Target: alpha/beta fold hydrolase (bacterial, possibly one domain of the full protein): MSATPTYQTVSVPDSRTGSTIDVFYRDAGHKDAPVVLLLHGFPTSSHQYRGIISRLADKYRVVAPDLPGFGFSGAPEANTFAYTFDHLAEVVESFTDTIALNRYALYVFDYGAPVGFRLAASRPERVSALISQNGMHTRKVSVRAGIRFAPTGKRQRTRTATISARS
Binder: nanobody starting design, numbered sequentially along the chain shown: QVQLQESGGGLVQAGGSLRLSCKASGITSSIDSTTWYRQAPGKERELVALIDIEGLLVTVDSVKGRFTISRDNVQNTVYLEMNNLKPEDTAVYYCNALSLARGARYWGQGTQVTVSS

A model of the two together, with the target as the first chain:
């Protein structure tokens, strides 16, 4: 049970559309263990991380959703659902609310990073660490990334989130 | 479709600087994010820096303070300014663009950066 992933789908509210989106996710490890939220790269899905999920699950609870439009999650038509990083991050936040994830480390790969960093900026109290490279989580979770928003059209806003884990 | 062309690689002494360019052509308005990756011989490809359409900038800690990613929307070009180069920065550097609406990623051909000690 703890090392064997479960495969689940939940309907999450999407405040932008007023509808729900089905979010498929993998859930592995002991339910009382520290949570790692894995955000896949594009155009893949959480299937990409099935090997690292097995390795992490002996010490962590690993939760790996498929983003809207990818894998086994709902894939609404682009004319009814805006496929933007802002919107994807809102759906992932709604997903974490729906399954009651109140504290987790973020592990982001490739284009999962824009979603993960948005989560870290909007709910910093929930995010215990952010890992933004292809390193082994079990070795160290002290990897940090600086987040800055450079302006489009000359207005610069800088949002810097430094999030560290202590293992 | 989107086509990417990297340029600006080369041989440089440690401590030196290079600026890589990733010029995009085709349907460039569909690009939501551009990422620089690098791959050293025998190593996995790794993310170096990312810029998205809303201006989010991400740099990995190993290059923080030395590398800067930026975008010129007039020229449809994303730059990677690399300063204080170290031998461990030696790699082929690739740019990649993501279009969320098209569900597609586009790769450039790569440009070699070699940093000698």
């Amino acid at each position: 049970m703890s090392a064997t992933p479960t495969y689940q789908t939940v309907s999450v509210p999407d405040s932008r559309t007023g509808s729900t989106i089905d979010v498929f996710y993998r859930d592995a490890g002991h339910k009382d263990a520290p949570v790692v939220l894995l955000l896949h790269g594009f155009p893949t899905s959480s299937h990409q991380y099935r090997g690292i999920i097995s390795r992490l699950a002996d010490k962590y609870r690993v939760v790996a959703p498929d983003l809207p439009g990818f894998g086994f999650s709902g894939a609404p038509e682009a004319n009814t659902f805006a496929y933007t990083f802002d919107h994807l991050a809102e759906v992932v936040e709604s997903f974490t609310d729906t399954i009651a994830l109140n504290r987790y480390a973020l592990y982001v790969f490739d284009y999962g990073a824009p979603v993960g960093f948005r989560l870290a900026a909007s709910r910093p109290e929930r995010v215990s660490a952010l890992i933004s490279q292809n390193g082994m989580h079990t070795r160290k979770v002290s990897v940090r990334a600086g987040i800055r928003f450079a302006p489009t059209g000359k207005r610069q806003r800088t949002r810097t989130a430094t999030i560290s884990a202590r293992s | 479709q989107v086509q990417l062309q990297e340029s600006g690689g080369g041989l440089v002494q440690a401590g030196g600087s290079l600026r890589l360019s990733c010029k995009a052509s085709g349907i460039t308005s569909s690009i939501d994010s551009t990422t620089w990756y690098r791959q050293a011989p025998g190593k996995e490809r790794e993310l170096v820096a990312l810029i998205d359409i809303e201006g989010l900038l991400v740099t990995v800690d190993s290059v923080k303070g030395r590398f800067t990613i930026s975008r010129d929307n007039v020229q449809n070009t994303v730059y990677l300014e690399m300063n204080n180069l170290k031998p461990e920065d030696t790699a082929v550097y690739y740019c990649n663009a993501l279009s969320l609406a098209r569900g597609a990623r586009y790769w450039g051909q790569g440009t070699q950066v070699t940093v000698s000690s």
Structures and binding changes alike are computed, not measured: each change reflects how favorably a structure prediction model rates that variant's interface, and whether any of these designs really binds is unknown.

## Trial 1: L57F

Please excuse the basic question, but what does L57F do to predicted affinity for the target, with the starting design as the template?

Result: It is predicted to reduce it. Residue 57 lies in CDR2 of the nanobody. Neither the template's Leu57 nor the mutant's Phe57 comes with a binding arrangement the model is sure of, so no contact can explain the drop. The template stays as it was.

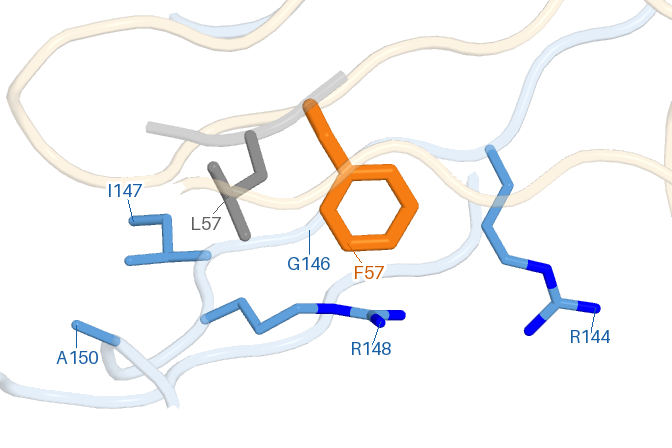
Close-up of L57F, with the old side chain in gray, the new one in orange, and target residues Arg144, Gly146, Ile147, Arg148 and Ala150 in blue. These views use one predicted model apiece and draw its polar contacts as dashes; the description keeps to bonds found in a majority of the models.

## Trial 2: D32W

I hope you don't mind my asking, but does D32W reduce how well the binder is predicted to hold onto the target?

Result: Yes, the predicted hold is reduced. Position 32 is in CDR1, where the change swaps a small, negatively charged side chain for a large aromatic one. Once again the model settles on no reliable placement before or after, so the contacts leave the result unexplained. The starting design remains the template.

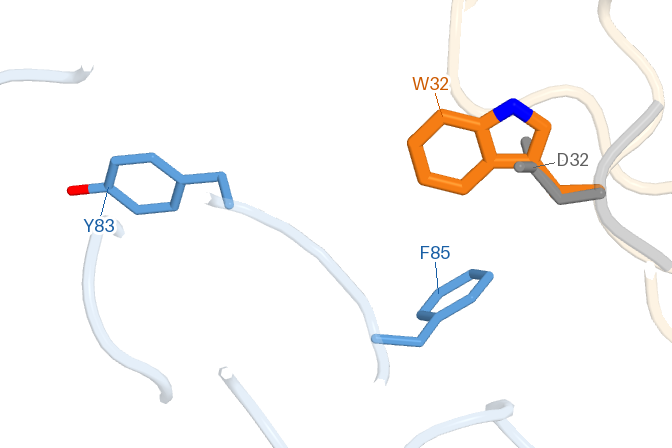
Close-up of D32W, the old binder laid onto the new pose, with target residues Tyr83 and Phe85.

## Trial 3: S33A

Is the S33A mutant predicted to be a stronger binder than the template?

Result: Yes, it is predicted to be stronger. Position 33 is the CDR1 neighbor of the residue just tested. The template's Ser33 has no dependable placement, whereas the mutant's Ala33 rests against the target's Phe85 and Tyr111. A likely reason is that small, nonpolar Ala suits these two aromatic residues better than polar Ser does. S33A is carried forward into the template.

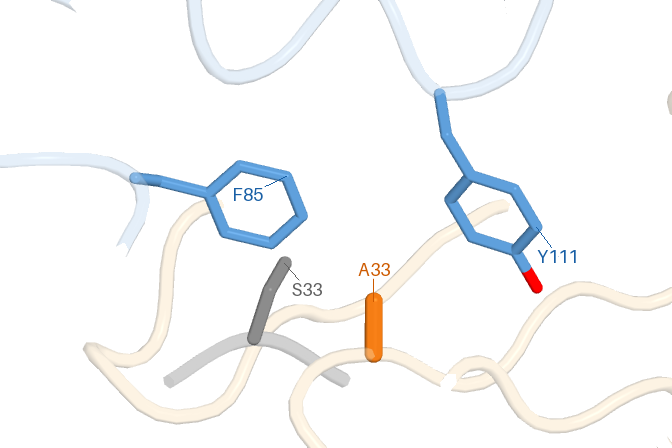
Close-up of S33A, with target residues Phe85 and Tyr111.

## Trial 4: T59S

Classify the T59S mutant as affinity-enhancing, affinity-reducing, or neutral toward the target, as predicted.

Result: Predicted neutral. In the template, Thr59 of CDR2 has no lasting contact with the target. In the mutant, Ser59 forms a hydrogen bond with the target's Ser142, backbone to backbone. The new bond brings no predicted gain, and the contacts do not show why. The change is not kept.

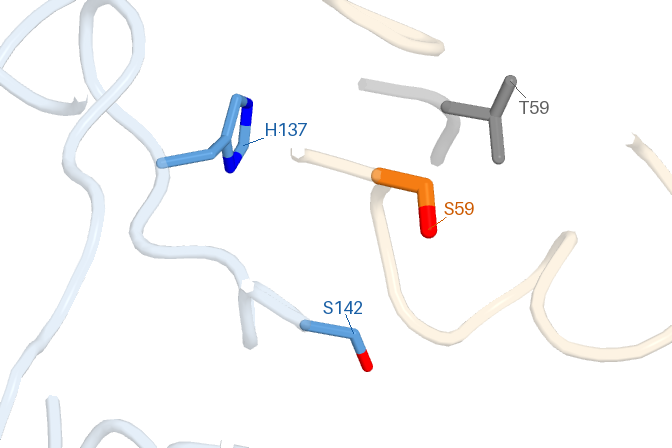
Close-up of T59S, with target residues His137 and Ser142.

## Trial 5: A97F

Please excuse another basic question, but what does A97F do to predicted affinity?

Result: It is predicted to lower it. Ala97 is in CDR3 and only grazes the target's Tyr111. The much larger Phe97 does no more than that, so the added aromatic bulk finds no new partner. Why the mutant should be worse, rather than merely equal, is not evident from the contacts. The template keeps Ala97.

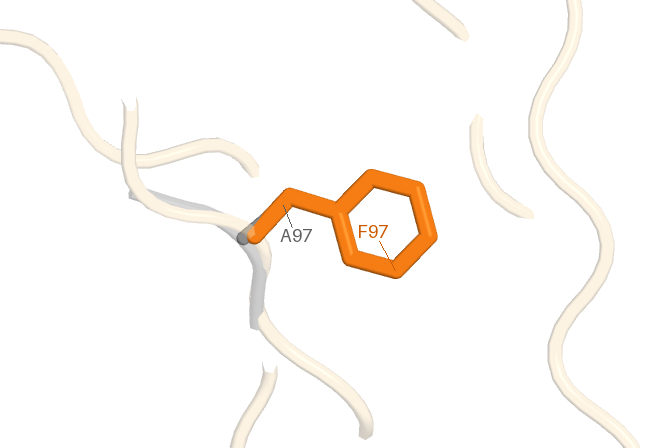
Close-up of A97F, the old binder laid onto the new pose, with no target residue close enough to be drawn.

## Trial 6: L50F + R105Y

Does the double change L50F + R105Y, if I may ask, weaken the predicted hold on the target?

Result: Yes, by a large margin. In the template, Leu50 of CDR2 lies against the target's Tyr111 and Pro114. Arg105 of CDR3 forms a salt bridge with Asp110, its side chain hydrogen-bonds to the backbone of Phe42, and it also lies against Phe42 and Tyr111. In the mutant, neither Phe50 nor Tyr105 has a placement the model trusts. Because the changes came together, the loss cannot be assigned to either one. Neither is kept.

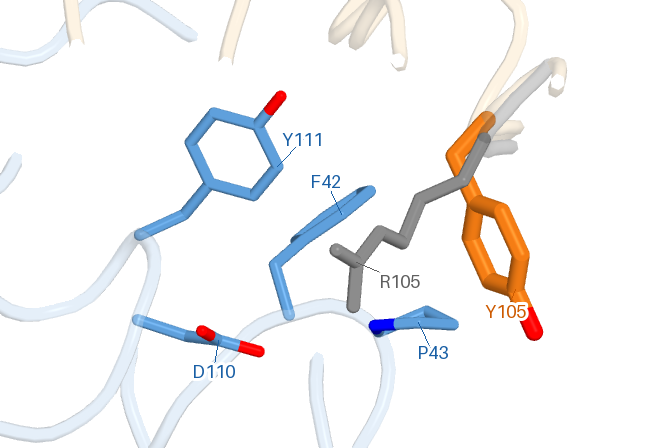
Close-up of R105Y from the double mutant, laid onto the earlier design's pose, with target residues Phe42, Pro43, Asp110 and Tyr111.

## Trial 7: R105N

Is the R105N mutant predicted to bind more strongly than the template?

Result: No, it is predicted to be weaker. The template's Arg105 has the salt bridge to the target's Asp110 and the contacts with Phe42 and Tyr111 described above. With Asn105, the model no longer gives a dependable arrangement. Asn is both shorter and uncharged, so it probably replaces neither the charge pairing nor the bulk of Arg. Arg105 stays in the template.

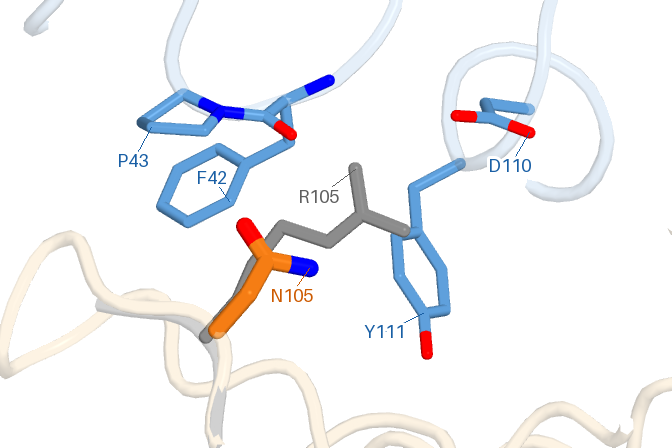
Close-up of R105N, laid onto the earlier design's pose, with target residues Phe42, Pro43, Asp110 and Tyr111.

## Trial 8: G103R

How would you classify the G103R mutant: affinity-enhancing, affinity-reducing, or neutral by prediction?

Result: Predicted affinity-enhancing, and strongly so. Gly103, in CDR3, merely brushes the target's Phe42. Arg103 lies against Gly69 and Phe70, its side chain hydrogen-bonds to the backbone of Gly69, and it forms another hydrogen bond to Tyr83. The likely reason is size and polarity: Gly has no side chain to offer, while Arg is long and rich in hydrogen-bonding groups. G103R joins S33A in the template.

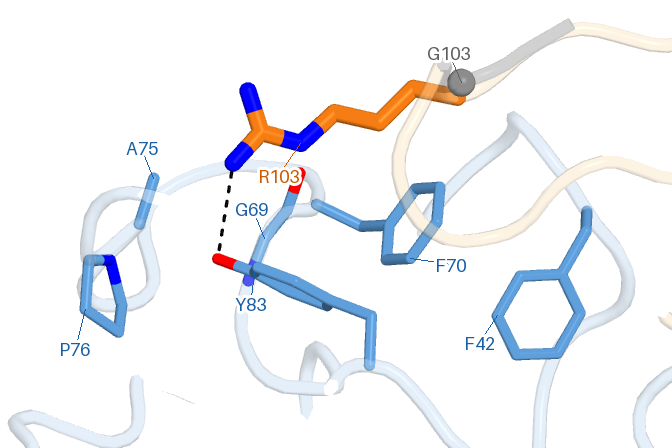
Close-up of G103R, with target residues Phe42, Gly69, Phe70, Ala75, Pro76 and Tyr83.

## Trial 9: R105Y

What does R105Y, now on its own, do to predicted affinity for the target?

Result: It is predicted to leave it about the same. In the current template, Arg105 pairs with the target's Asp110, hydrogen-bonds through its side chain to the backbone of Phe42, and lies against Pro43 and Tyr111. Tyr105 gives up the salt bridge but rests on Phe42 and Pro43. Elsewhere, the binder's Tyr37 loses its contacts with Asp110 and Arg103 loses its bond to Tyr83, while the backbone of Leu57 gains a hydrogen bond to Thr138. Perhaps the aromatic bulk of Tyr makes up for the missing charge. The template is unchanged.

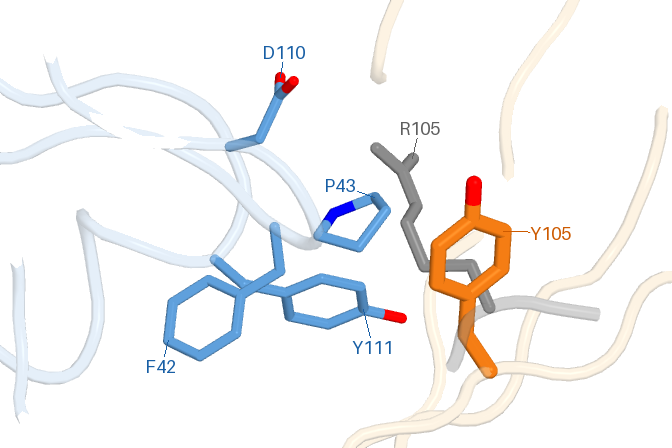
Close-up of R105Y, with target residues Phe42, Pro43, Asp110 and Tyr111.

## Trial 10: L57S + R103Q

Would L57S + R103Q reduce how well the binder is predicted to hold on?

Result: Yes, the predicted hold is much reduced. Leu57 has no steady contact in the template, and Ser57 only skims the target's Thr158, Arg159, Thr160 and Ala161. Gln103 keeps the side-chain hydrogen bond to the backbone of Gly69 and touches Phe42 and Phe70, but lacks Arg103's bond to Tyr83. Losing that bond may contribute, though the paired changes cannot be separated. Both are dropped.

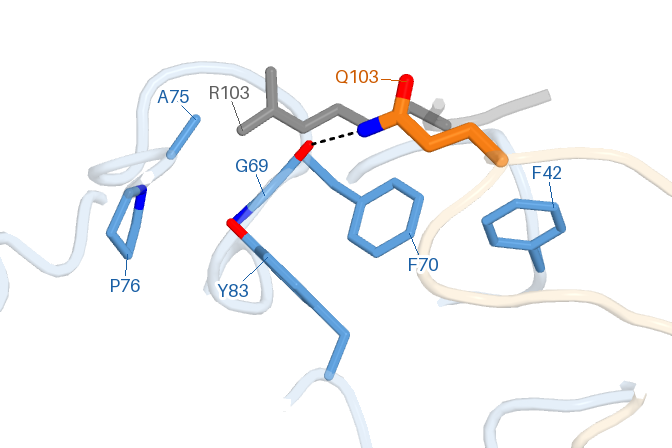
Close-up of R103Q from the double mutant, with target residues Phe42, Gly69, Phe70, Ala75, Pro76 and Tyr83.

## Trial 11: L57I + V58A

Is the L57I + V58A mutant a stronger predicted binder than the template?

Result: Yes, it is predicted to be stronger. Both positions are in CDR2. Leu57 lacks a steady contact, whereas the backbone of Ile57 hydrogen-bonds to the target's Thr138 and to the backbone of Arg139. Ala58 keeps the contact with Phe117 that Val58 had, and the binder's Ala101 now meets Tyr83. The new backbone bonds may help, but the two changes were not tested apart. Both enter the template, alongside S33A and G103R.

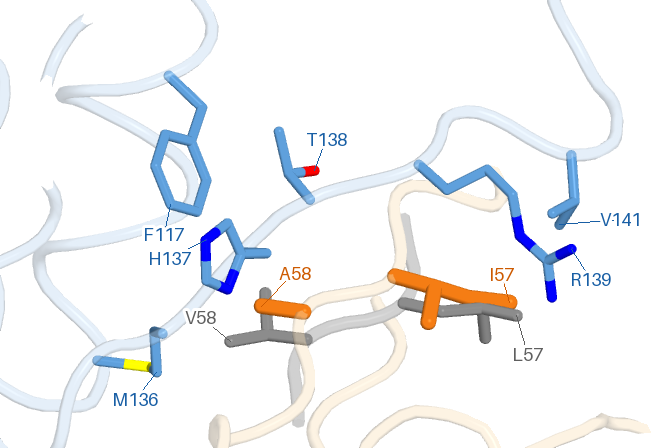
Close-up of L57I + V58A, with target residues Phe117, Met136, His137, Thr138, Arg139 and Val141.

## Trial 12: R105E

Classify R105E by its predicted effect: affinity-enhancing, affinity-reducing, or neutral.

Result: Predicted affinity-reducing. The template's Arg105 pairs with the target's Asp110. In the mutant the whole binding pose differs: Glu105 lies against Ile131, Ser132 and Gln133, with side-chain hydrogen bonds to the backbones of Ser132 and Gln133 and a further bond to Gln133. A negative Glu would probably be repelled by Asp110, which would disfavor the original arrangement. The template keeps Arg105.

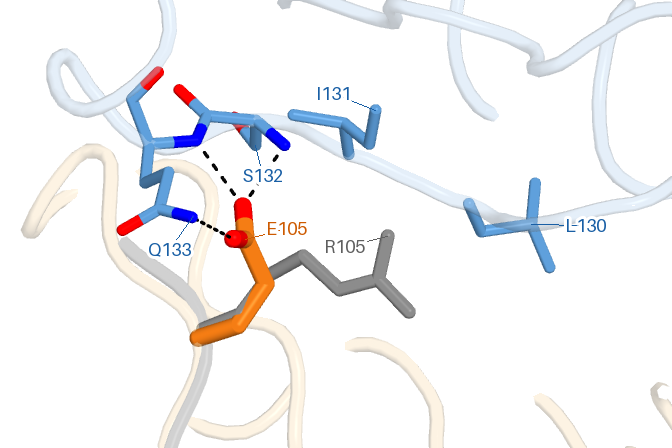
Close-up of R105E, the old binder laid onto the new pose, with target residues Leu130, Ile131, Ser132 and Gln133.

## Trial 13: L50D

What, then, does L50D do to predicted affinity?

Result: It is predicted to reduce it greatly. Leu50 sits against the target's Tyr111 and Pro114, and with Asp50 the model no longer commits to a placement. The likely reason is that a charged side chain is a poor replacement for a nonpolar one beside these residues. Leu50 stays.

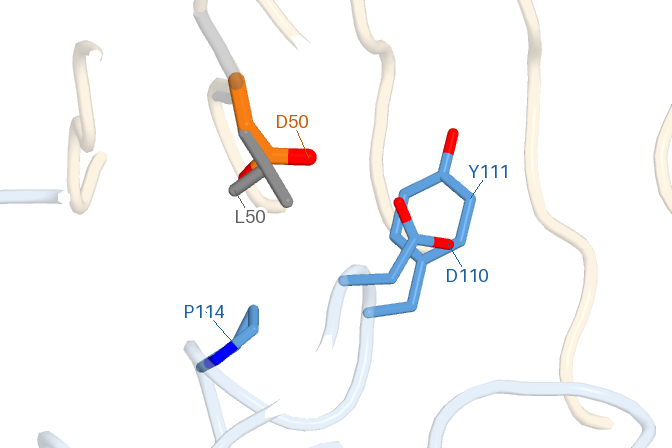
Close-up of L50D, laid onto the earlier design's pose, with target residues Asp110, Tyr111 and Pro114.

## Trial 14: L100N

I hope this is not too simple a question, but does L100N loosen the predicted hold?

Result: Yes, by a wide margin. Leu100, in CDR3, touches the target's Phe42, Tyr83, Thr84, Phe85 and Leu88. Asn100 keeps only Tyr83 and Phe85, adding a side-chain hydrogen bond to the backbone of Tyr83, while the binder's Glu54 comes to rest against Asp86. One polar bond probably does not repay the lost nonpolar contact. The template retains Leu100.

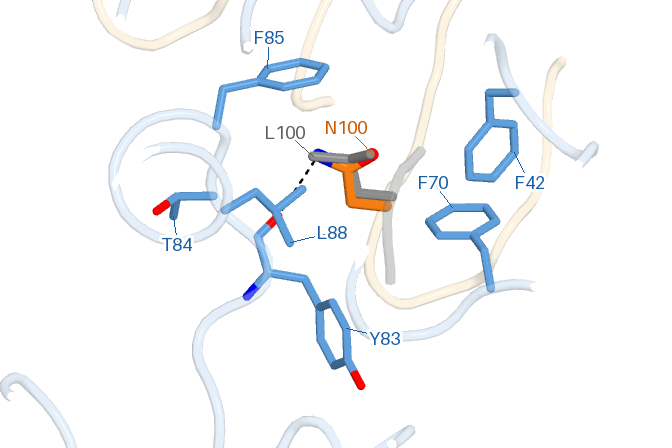
Close-up of L100N, with target residues Phe42, Phe70, Tyr83, Thr84, Phe85 and Leu88.

## Trial 15: I57V + R105I

Is the I57V + R105I mutant predicted to outdo the template?

Result: No, it is predicted to be far weaker. Val57 keeps both backbone hydrogen bonds, to Thr138 and Arg139 of the target. Ile105 touches Phe42 and Tyr111 but loses Arg105's salt bridge to Asp110 and its bond to the backbone of Phe42. The binder's Tyr37, Asn96 and Ala101 also lose contacts, with Asp110, Tyr111 and Tyr83 respectively. The loss of charge at 105 is a plausible contributor, but the pairing leaves the cause open. Neither change is kept.

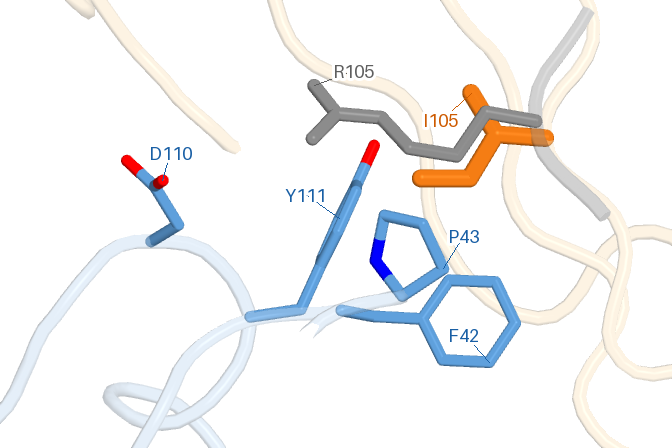
Close-up of R105I from the double mutant, with target residues Phe42, Pro43, Asp110 and Tyr111.

## Trial 16: E54L

Would you class the E54L mutant as affinity-enhancing, affinity-reducing, or neutral by prediction?

Result: Predicted affinity-reducing, and strongly so. Glu54, in CDR2, sits near the target's Asp86, a like charge, so its removal might seem helpful. Yet Leu54 only skims Asp86 and Arg118, while Ala101 loses its contact with Tyr83 and Arg105 its contact with Pro43. These modest shifts do not fully explain so large a drop. Glu54 stays.

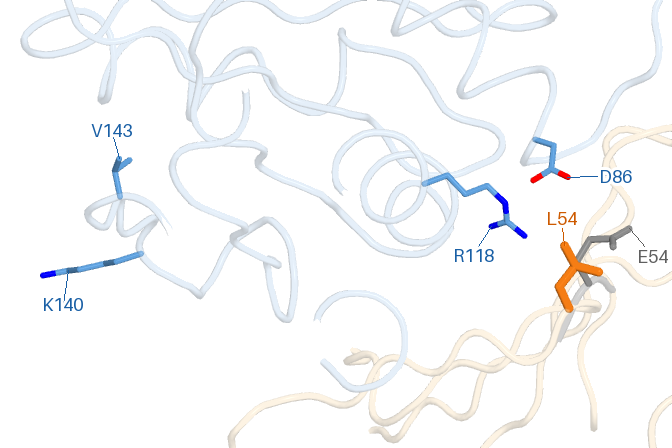
Close-up of E54L, with target residues Asp86, Arg118, Lys140 and Val143.

## The best design

The overall best is the template formed in trial 11, carrying S33A, L57I, V58A and G103R. It is predicted to bind far more strongly than the starting design.

Best design: QVQLQESGGGLVQAGGSLRLSCKASGITSSIDATTWYRQAPGKERELVALIDIEGLIATVDSVKGRFTISRDNVQNTVYLEMNNLKPEDTAVYYCNALSLARRARYWGQGTQVTVSS

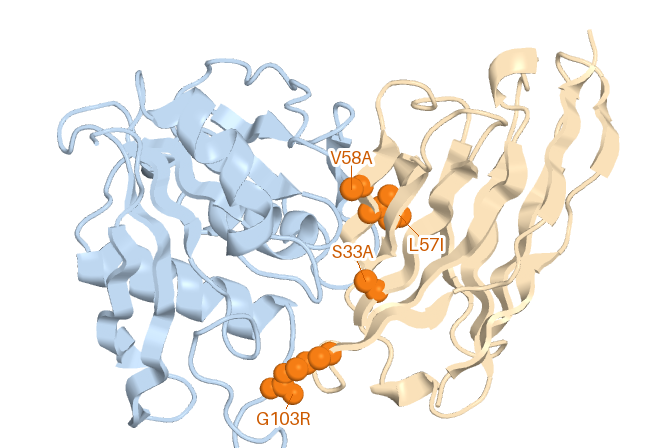
The whole final complex, with the target in pale blue, the binder in pale orange, and the side chains that differ from the start as orange spheres.

## What this target wants from a binder

The predictions favor nonpolar side chains facing the target's aromatic patch. Leu100 sits among Phe42, Tyr83, Phe85 and Leu88, and Leu50 beside Tyr111 and Pro114; polar Asn at 100 and charged Asp at 50 both fare far worse. At 33, small Ala is favored over Ser next to Phe85 and Tyr111.

At 103, a long, hydrogen-bonding Arg is strongly favored over Gly, reaching Gly69, Phe70 and Tyr83. Gln looks poorer, though it was tried only alongside L57S. At 105, Arg pairs with Asp110. Tyr is predicted to do about as well, so the charge is not strictly required, but Asn and Glu are disfavored. Ile is doubtful, having been tried only with I57V.

In CDR2, Ile57 and Ala58 are favored as a pair, with backbone bonds from 57 to Thr138 and Arg139; their separate shares are unknown. Glu54 is best left alone despite its proximity to Asp86. Large aromatic residues at 32, 57 and 97 are also best avoided, for reasons the contacts do not reveal.